# Reshaping a nanobody against a NifU N-terminal domain protein

The starting design was a 113-residue nanobody directed at a NIF system FeS cluster assembly NifU N-terminal domain-containing protein from an Opitutae bacterium. The structures and effects on binding described here were computed, and none was tested experimentally.

Target sequence: MAFNALEDPIHREILEEHARSPRCQKFLDSFTHSANWISEKTGNRCEVTANINNQIVRDIYFKSQGSALSIACGSIMCCEVKGMATREVKNLCFSLSEYVLKGTEFSLFGDLEVYRTIIRFSERHDCSLLCWRALEKSLNH

Starting nanobody: DVQLQASGGGSVQAGGSLRLSCVASQNIGTFVSMGWYRQVPGSQRERVALIFDDDIDVAGSVEGRFTISRDNAKNSIYLQMNNLKPEDSAVYYCRAFFRGIYWGQGTQVTVSS

Predicted starting complex, target first:
Amino acid sequence: MAFNALEDPIHREILEEHARSPRCQKFLDSFTHSANWISEKTGNRCEVTANINNQIVRDIYFKSQGSALSIACGSIMCCEVKGMATREVKNLCFSLSEYVLKGTEFSLFGDLEVYRTIIRFSERHDCSLLCWRALEKSLNH
Amino acid sequence: DVQLQASGGGSVQAGGSLRLSCVASQNIGTFVSMGWYRQVPGSQRERVALIFDDDIDVAGSVEGRFTISRDNAKNSIYLQMNNLKPEDSAVYYCRAFFRGIYWGQGTQVTVSS
Repeated sequence: MAFNALEDPIHREILEEHARSPRCQKFLDSFTHSANWISEKTGNRCEVTANINNQIVRDIYFKSQGSALSIACGSIMCCEVKGMATREVKNLCFSLSEYVLKGTEFSLFGDLEVYRTIIRFSERHDCSLLCWRALEKSLNH
Repeated sequence: DVQLQASGGGSVQAGGSLRLSCVASQNIGTFVSMGWYRQVPGSQRERVALIFDDDIDVAGSVEGRFTISRDNAKNSIYLQMNNLKPEDSAVYYCRAFFRGIYWGQGTQVTVSS
């Protein structure tokens, strides 16, 4: 399993379950916001589509062409941001990236708790943030 | 670590009013958002009202009846609830977004017919 090196068994199970049965992974034909992100390091891609109304994320979907970790993280992302205000989501995209890459303090919540384990594996950082990069881009244009 | 203390819940007859208060342990001017959510047993918490910068979002089910406000000097937000209905009965939670999500303890609102 792609997550066997992860030490926390609870976080590993969460990631494995999201990778096996990803929520919100599909191609959406009708949306208000969309973007893709291609990793410069790997060439892996995530596309995000979202329906935003009254500054609230009503629906969100992703499609990743990358690792099992990127699929799991995209699934967690969509679950956690649905129903949030766009301003909160923009802050979350930035703050999570800062937490993972620089160790900047952030109070993880929900299934985002898995990032407490991911942060310790620098080779996993890029794919764990792939879909978050796409989401952030979709909200800035 | 952000701590949120909610108060002002209680019992009231339909048509009545209540005012909820939430005090934060630190300067709320640095928060991305603050607001109120509510939950009935067996359901997910639902957003009631949010305030962020100069913007406000109020759920359609309470629009025109509930008003959220902020007093930065007291590190507080308020929810003025007017023309209360039995379907407004729930536990009301204060929420802040500041480097993550923080919840206050719930305060029960009960509206009787």

Numbering is sequential along each chain. The nanobody sat across a target helix bearing Arg87, Glu88, Asn91 and Leu92. Its Val32 and Phe97 lay against that helix, Ser33 and Arg95 made polar contacts with Glu88, and Asp53 paired with Arg87. On either side, CDR2 reached target Gln55 and Ile56, and CDR3 met the loop containing Ser107 and Phe109. All swaps were in the nanobody.

## 1. Asp57Glu + Arg99Lys

Predicted binding was stronger, and this variant became the best design so far. In CDR2, Glu57 stayed against target Ile56 and added a salt bridge to Arg58, plausibly through its longer reach. In CDR3, Lys99 kept the backbone hydrogen bond to target Ser107. Neither swap was tested alone.

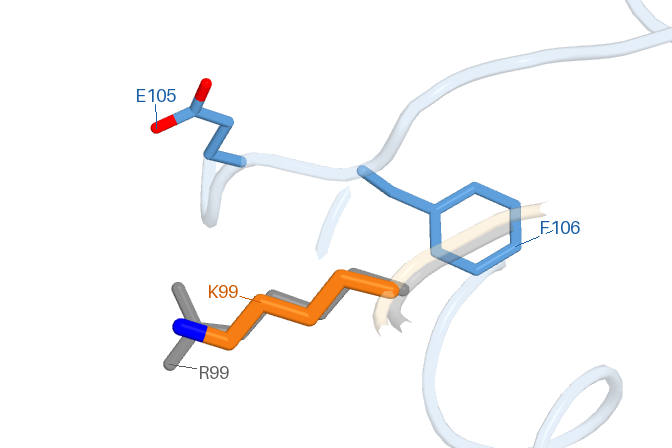
Arg99Lys near target Glu105 and Phe106, with the old side chain gray, the new one orange and target residues blue. Here and below, any dashes link polar atoms that lie close in one sampled model; the discussion ignores those that don't recur across predictions.

## 2. Glu57Asp + Phe97Met + Tyr102Trp

The modelled interface deteriorated sharply, with no reliable placement of the nanobody. Phe97 had covered target Met84, Glu88, Asn91 and Phe109, whereas Tyr102 only grazed Ser107. Since the starting design had accommodated Asp57, trading that central ring for a flexible methionine is a reasonable suspect.

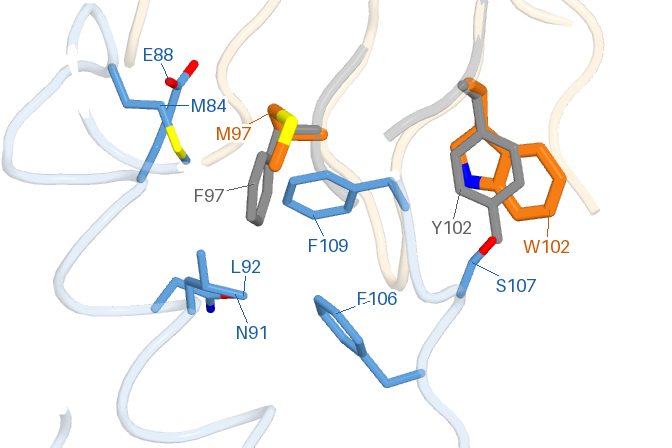
Phe97Met + Tyr102Trp, overlaid on the earlier pose, near target Met84, Glu88, Ser107 and Phe109.

## 3. Val32Asn + Asp53Gln

This variant was far less likely to bind, by the model, and its position was uncertain. Val32 in CDR1 had rested against target Arg87, Glu88 and Asn91, and Asp53 had paired with Arg87. The swaps removed a nonpolar surface and a complementary charge together, so either could be responsible.

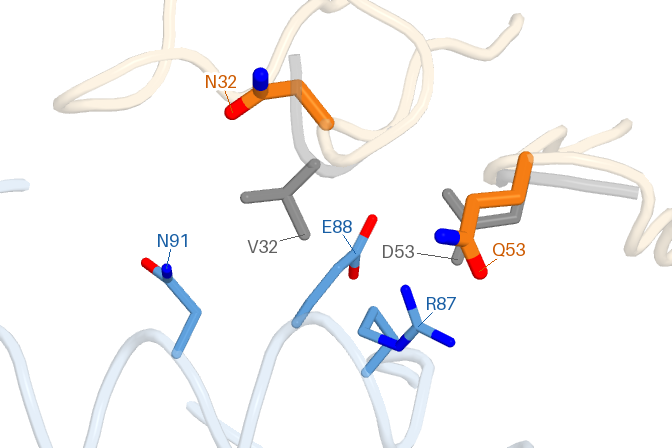
Val32Asn + Asp53Gln, overlaid on the earlier pose, beside target Arg87, Glu88 and Asn91.

## 4. Phe52Thr + Ile101Met

The modelled interface improved, and both swaps were carried forward. Phe52 had lain against target Gln55 and Ala85; the smaller threonine touched Arg87 instead, and nanobody Asp54 gained a salt bridge to that arginine. Removing the ring may have let CDR2 settle toward the helix. Met101 maintained isoleucine's contact with target Phe109.

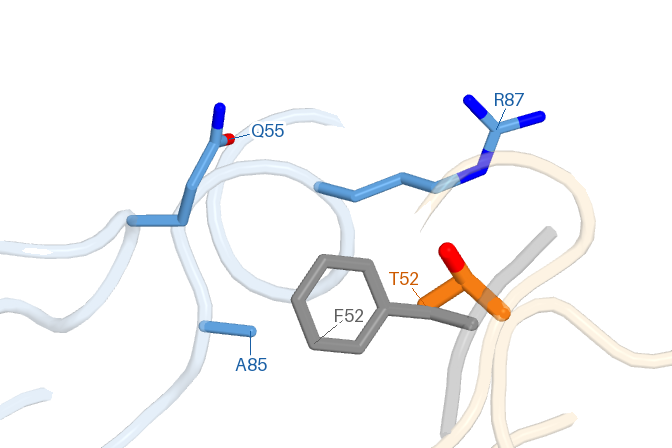
Phe52Thr with target Gln55, Ala85 and Arg87.

## 5. Val32Ile + Phe98Leu

Predicted binding was much weaker than for the best design so far. Ile32 met the same helix residues as valine, and Leu98 brushed target Asn91 where phenylalanine had made no steady contact. Nanobody Lys99 gained contacts with Asn91 and Ser95, but Thr52 left Arg87 and Phe97 left Leu92. The extra bulk at 32 may have shifted the fit.

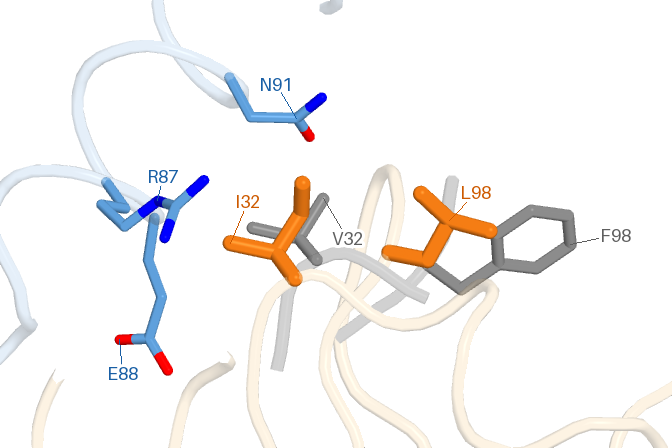
Val32Ile + Phe98Leu beside target Arg87, Glu88 and Asn91.

## 6. Leu50Ile + Asp54Leu

Predicted binding was essentially unchanged, and the swaps were not kept. Position 50 moved its contact from target Glu88 to Ala85, while Leu54 replaced the salt bridge to Arg87 with nonpolar contact. That bridge may be dispensable, unless the swaps offset each other.

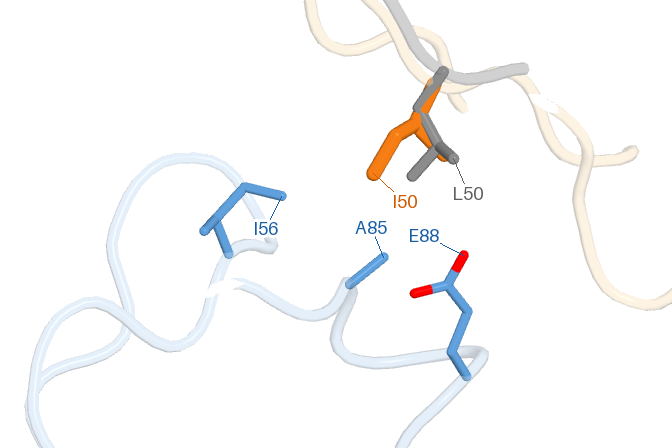
Leu50Ile with target Ile56, Ala85 and Glu88.

## 7. Val32Asp + Asp55Arg

By the model, the variant was much less likely to bind, and no dependable complex emerged. Aspartate at 32 would bring a negative charge beside target Glu88, where valine had fitted. The other swap reversed the charge facing target Gln55 and may also have contributed.

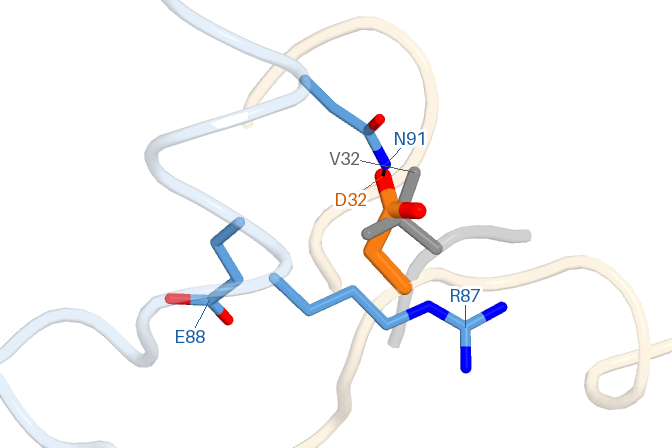
Val32Asp with target Arg87, Glu88 and Asn91.

## 8. Asp54Glu + Arg95Phe

The modelled interface deteriorated severely, leaving the nanobody's placement in doubt. Asp54 had paired with target Arg87, and Arg95 with Glu88. Glutamate preserves the first charge, but phenylalanine cannot balance Glu88, making the swap at 95 the likelier cause.

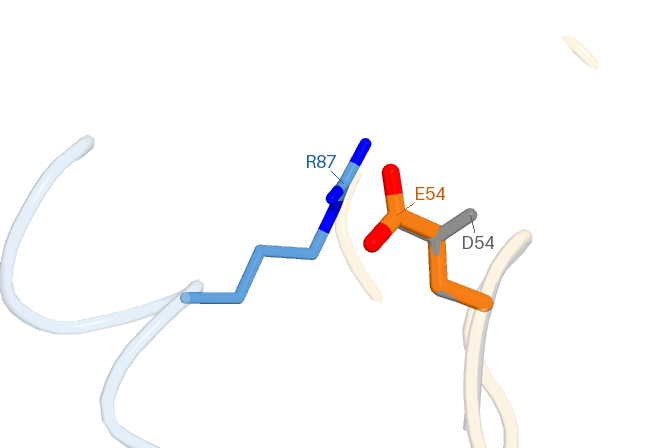
Asp54Glu, overlaid on the earlier pose, beside target Arg87.

## 9. Ser33Thr + Thr52Ala + Asp55Glu

Despite the modest chemical changes, predicted binding was far weaker and the pose unreliable. Ser33 had hydrogen-bonded to target Glu88, Thr52 had touched Arg87, and Asp55 had met Gln55. Threonine's added methyl might crowd Glu88, though the three effects cannot be separated.

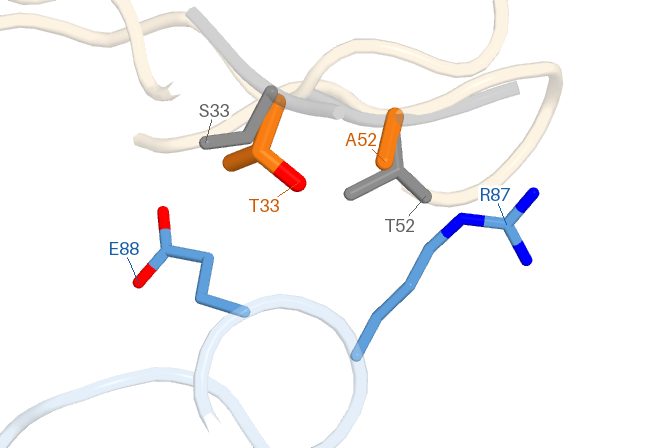
Ser33Thr + Thr52Ala, overlaid on the earlier pose, near target Arg87 and Glu88.

## 10. Ser33Tyr + Leu50Arg + Glu57Asp

The variant was far less likely to bind, by the model, which found no convincing arrangement. Ser33 and Leu50 had both touched target Glu88, and much larger replacements probably overfilled that space, even with arginine's complementary charge. The side chain facing target Ile56 was also shortened.

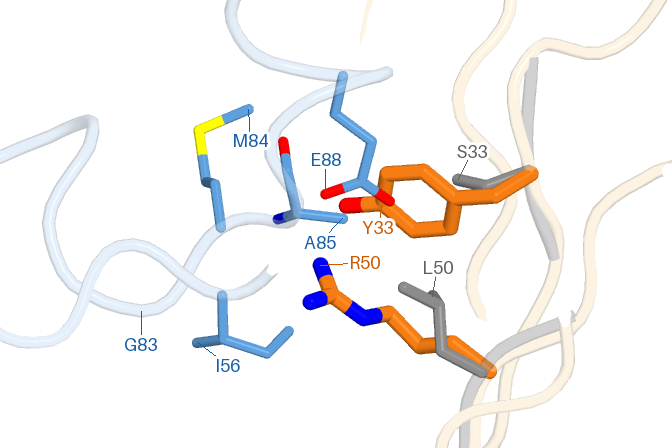
Leu50Arg + Ser33Tyr, overlaid on the earlier pose, near target Ile56, Met84, Ala85 and Glu88.

## 11. Phe97Tyr + Lys99Phe

Predicted binding was much weaker. Tyr97 kept most of phenylalanine's contacts but lost target Leu92, perhaps because its hydroxyl suited that nonpolar patch poorly. Phe99 retained the backbone bond to target Ser107, and nanobody Met101 gained contact with Met84.

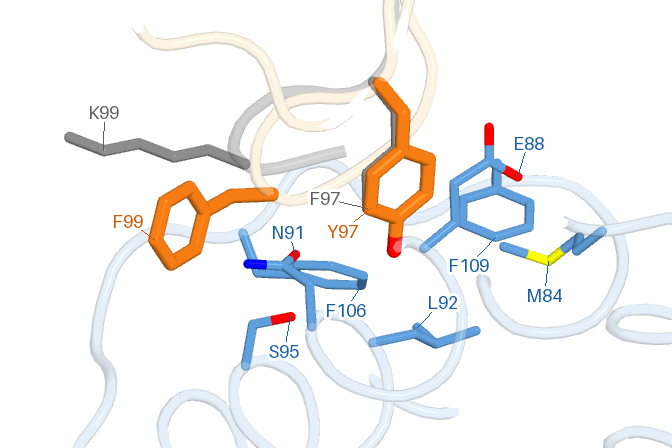
Phe97Tyr + Lys99Phe among target Met84, Leu92, Ser95, Phe106 and Phe109.

## 12. Glu57Asp + Lys99Asn

The modelled interface deteriorated, a result the contacts do not explain. Glu57 in the best design so far showed only its contact with target Ile56; Asp57 added a hydrogen bond to Asn54 and a salt bridge to Arg58. Asn99 kept the backbone bond to Ser107 and also touched Phe106.

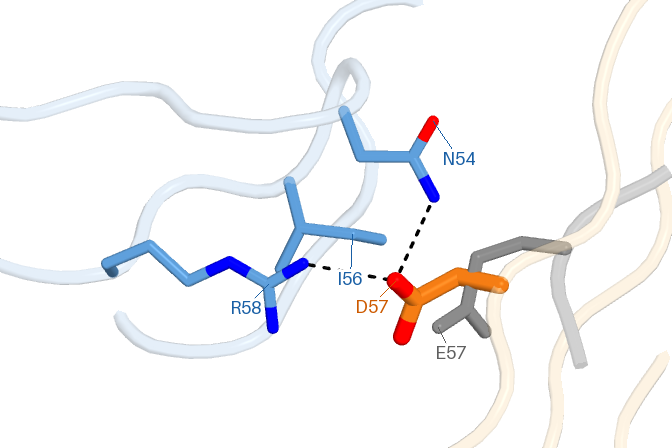
Glu57Asp with target Asn54, Ile56 and Arg58.

## 13. Val32Ile + Met101Glu

Predicted binding became far weaker. Ile32 again preserved valine's contacts while nanobody Phe97 lost target Leu92, this time along with Asn91. The recurrence suggests that isoleucine disturbed the seating on the helix. Glu101 still met target Phe109, but a carboxylate is generally a poor partner for an aromatic face.

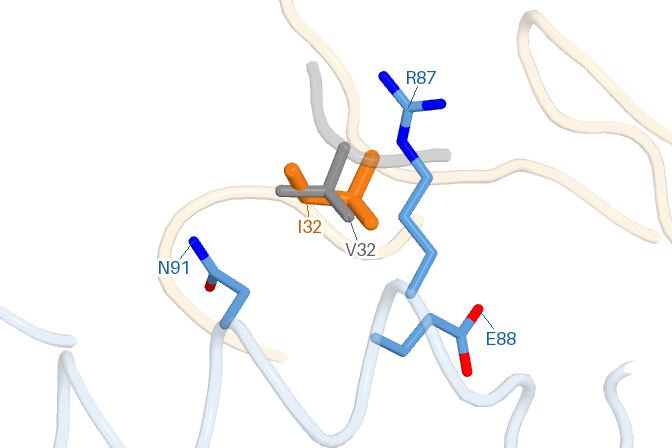
Val32Ile against target Arg87, Glu88 and Asn91.

## 14. Val32Ala + Gly100Ser

By the model, binding was much less likely, and the nanobody could not be placed with confidence. Alanine would fill less of valine's space against the target helix. Gly100 had only skimmed target Phe106 and Ser107, but serine could restrict the shape of CDR3.

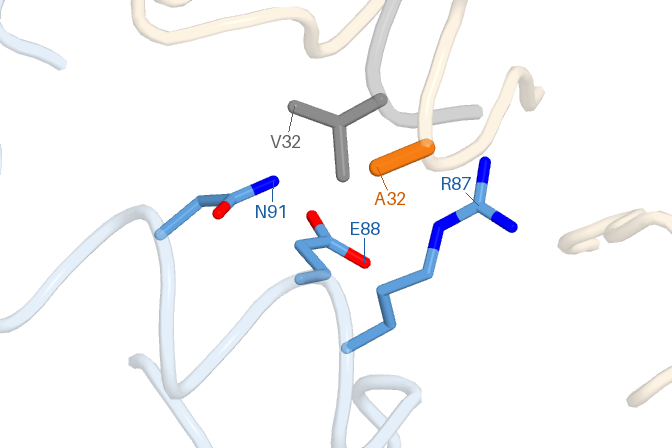
Val32Ala beside target Arg87, Glu88 and Asn91.

## 15. Asp55Asn + Glu57Arg + Arg95Lys

The modelled interface deteriorated markedly. Asn55 turned the contact with target Gln55 into a hydrogen bond, and Lys95 kept the salt bridge to Glu88. Arg57, however, left target Ile56 for Asn54, possibly repelled by Arg58.

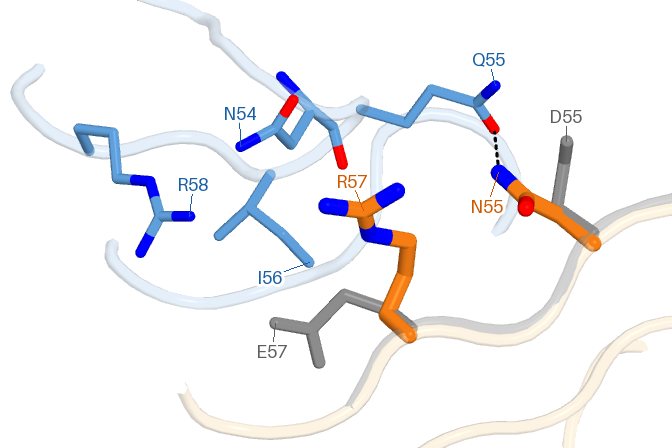
Glu57Arg + Asp55Asn near target Asn54, Gln55, Ile56 and Arg58.

## 16. Phe97Tyr + Lys99Leu

Predicted binding was weaker. As in variant 11, Tyr97 lost target Leu92, Met101 gained Met84, and the backbone bond from position 99 to Ser107 survived. The milder decline suggests that leucine suited 99 better than phenylalanine did, although these contacts do not show why.

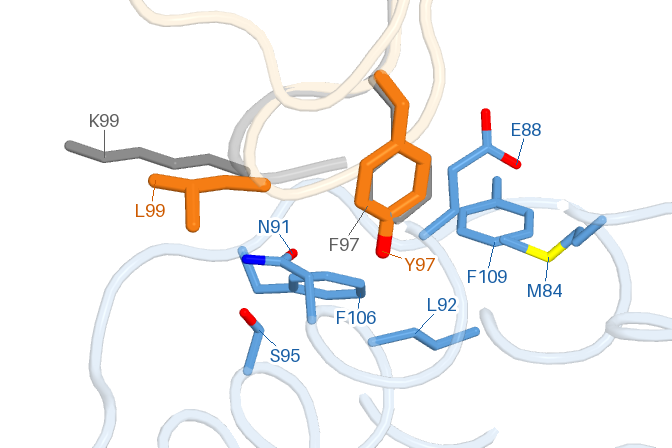
Phe97Tyr + Lys99Leu among target Met84, Leu92, Ser95, Phe106 and Phe109.

## 17. Leu50Ala + Glu57Gly + Lys99Tyr

This combination was far less likely to bind, by the model, and gave no trustworthy pose. It cut back the side chains that had met target Glu88 and Ile56, and placed a bulky ring where the backbone had bonded to Ser107. Any of these could have unsettled the complex.

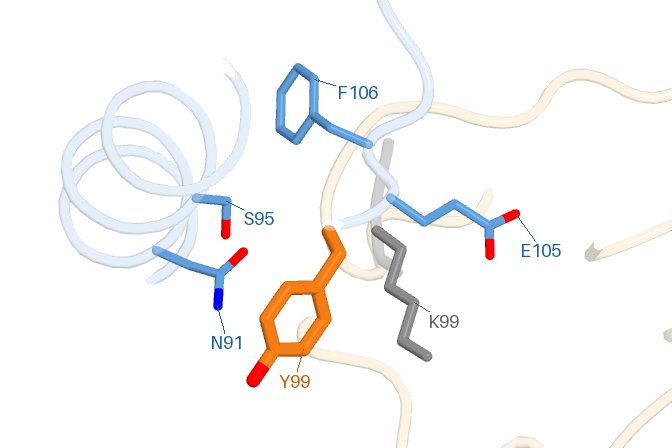
Lys99Tyr with target Asn91, Ser95, Glu105 and Phe106.

## 18. Thr30Ser + Phe31Leu + Asp55Ile

Predicted binding was stronger, and all three swaps were kept. Positions 30 and 31 in CDR1 made no steady target contact before or after. Ile55 retained aspartate's contact with target Gln55 and added Ile56, a natural hydrophobic partner. Nanobody Lys99 reached Asn91 and Ser95, Thr52 left Arg87, and framework Arg47 no longer lay near Ile56 or the like-charged Arg58. The new nonpolar contact and reduced repulsion may have helped, but indirect CDR1 effects remain possible.

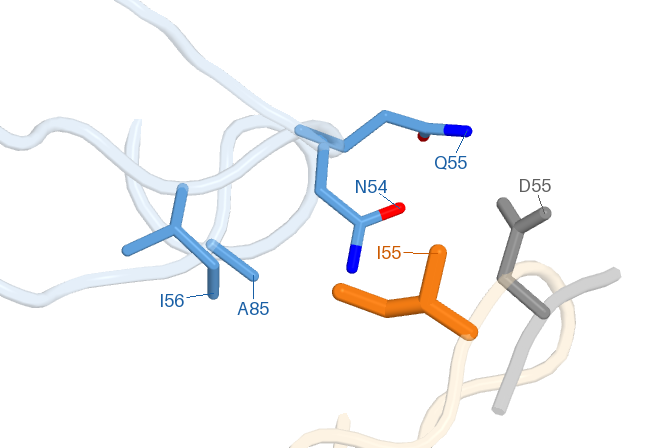
Asp55Ile with target Asn54, Gln55, Ile56 and Ala85.

## The resulting design

Variant 18 was the best overall, with a confidently modelled interface and much stronger predicted binding than the starting design. It carried Thr30Ser + Phe31Leu + Phe52Thr + Asp55Ile + Asp57Glu + Arg99Lys + Ile101Met.

Final nanobody: DVQLQASGGGSVQAGGSLRLSCVASQNIGSLVSMGWYRQVPGSQRERVALITDDIIEVAGSVEGRFTISRDNAKNSIYLQMNNLKPEDSAVYYCRAFFKGMYWGQGTQVTVSS

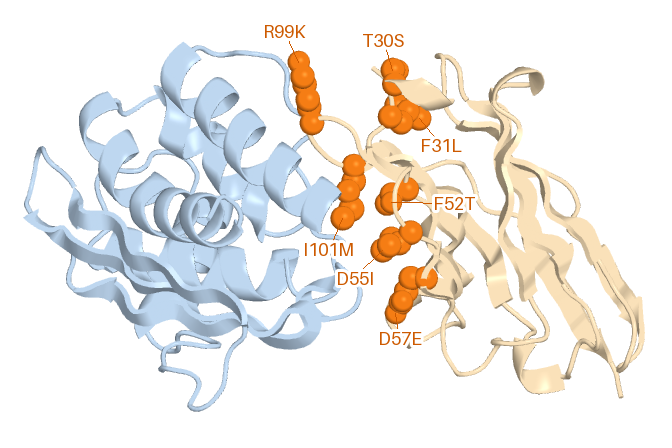
The whole final complex, with the target pale blue, the nanobody pale orange and side chains that differ from the start as orange spheres.

## What the target wants from a binder

Because swaps always came in groups, these preferences are inferences. The predictions favor a close fit to the target helix: valine at nanobody position 32, serine at 33 and arginine at 95 to engage Glu88, and aspartate at 53 for Arg87. Phenylalanine at 97 is the preferred cover for Met84, Leu92 and Phe109.

Around that core, the predictions favor threonine at 52, isoleucine at 55 against target Ile56, and glutamate at 57 near Arg58. In CDR3, they favor lysine at 99, with its backbone bonded to target Ser107, and methionine at 101 against Phe109. Position 54 appears more forgiving.

The changes to avoid, by the model, are resizing Val32 or making it polar, crowding target Glu88 or removing its positive partner, and replacing Phe97. Aromatic rings at 99, positive charge near target Arg58 and negative charge against Phe109 also appeared only in variants with weaker predicted binding when introduced by a swap.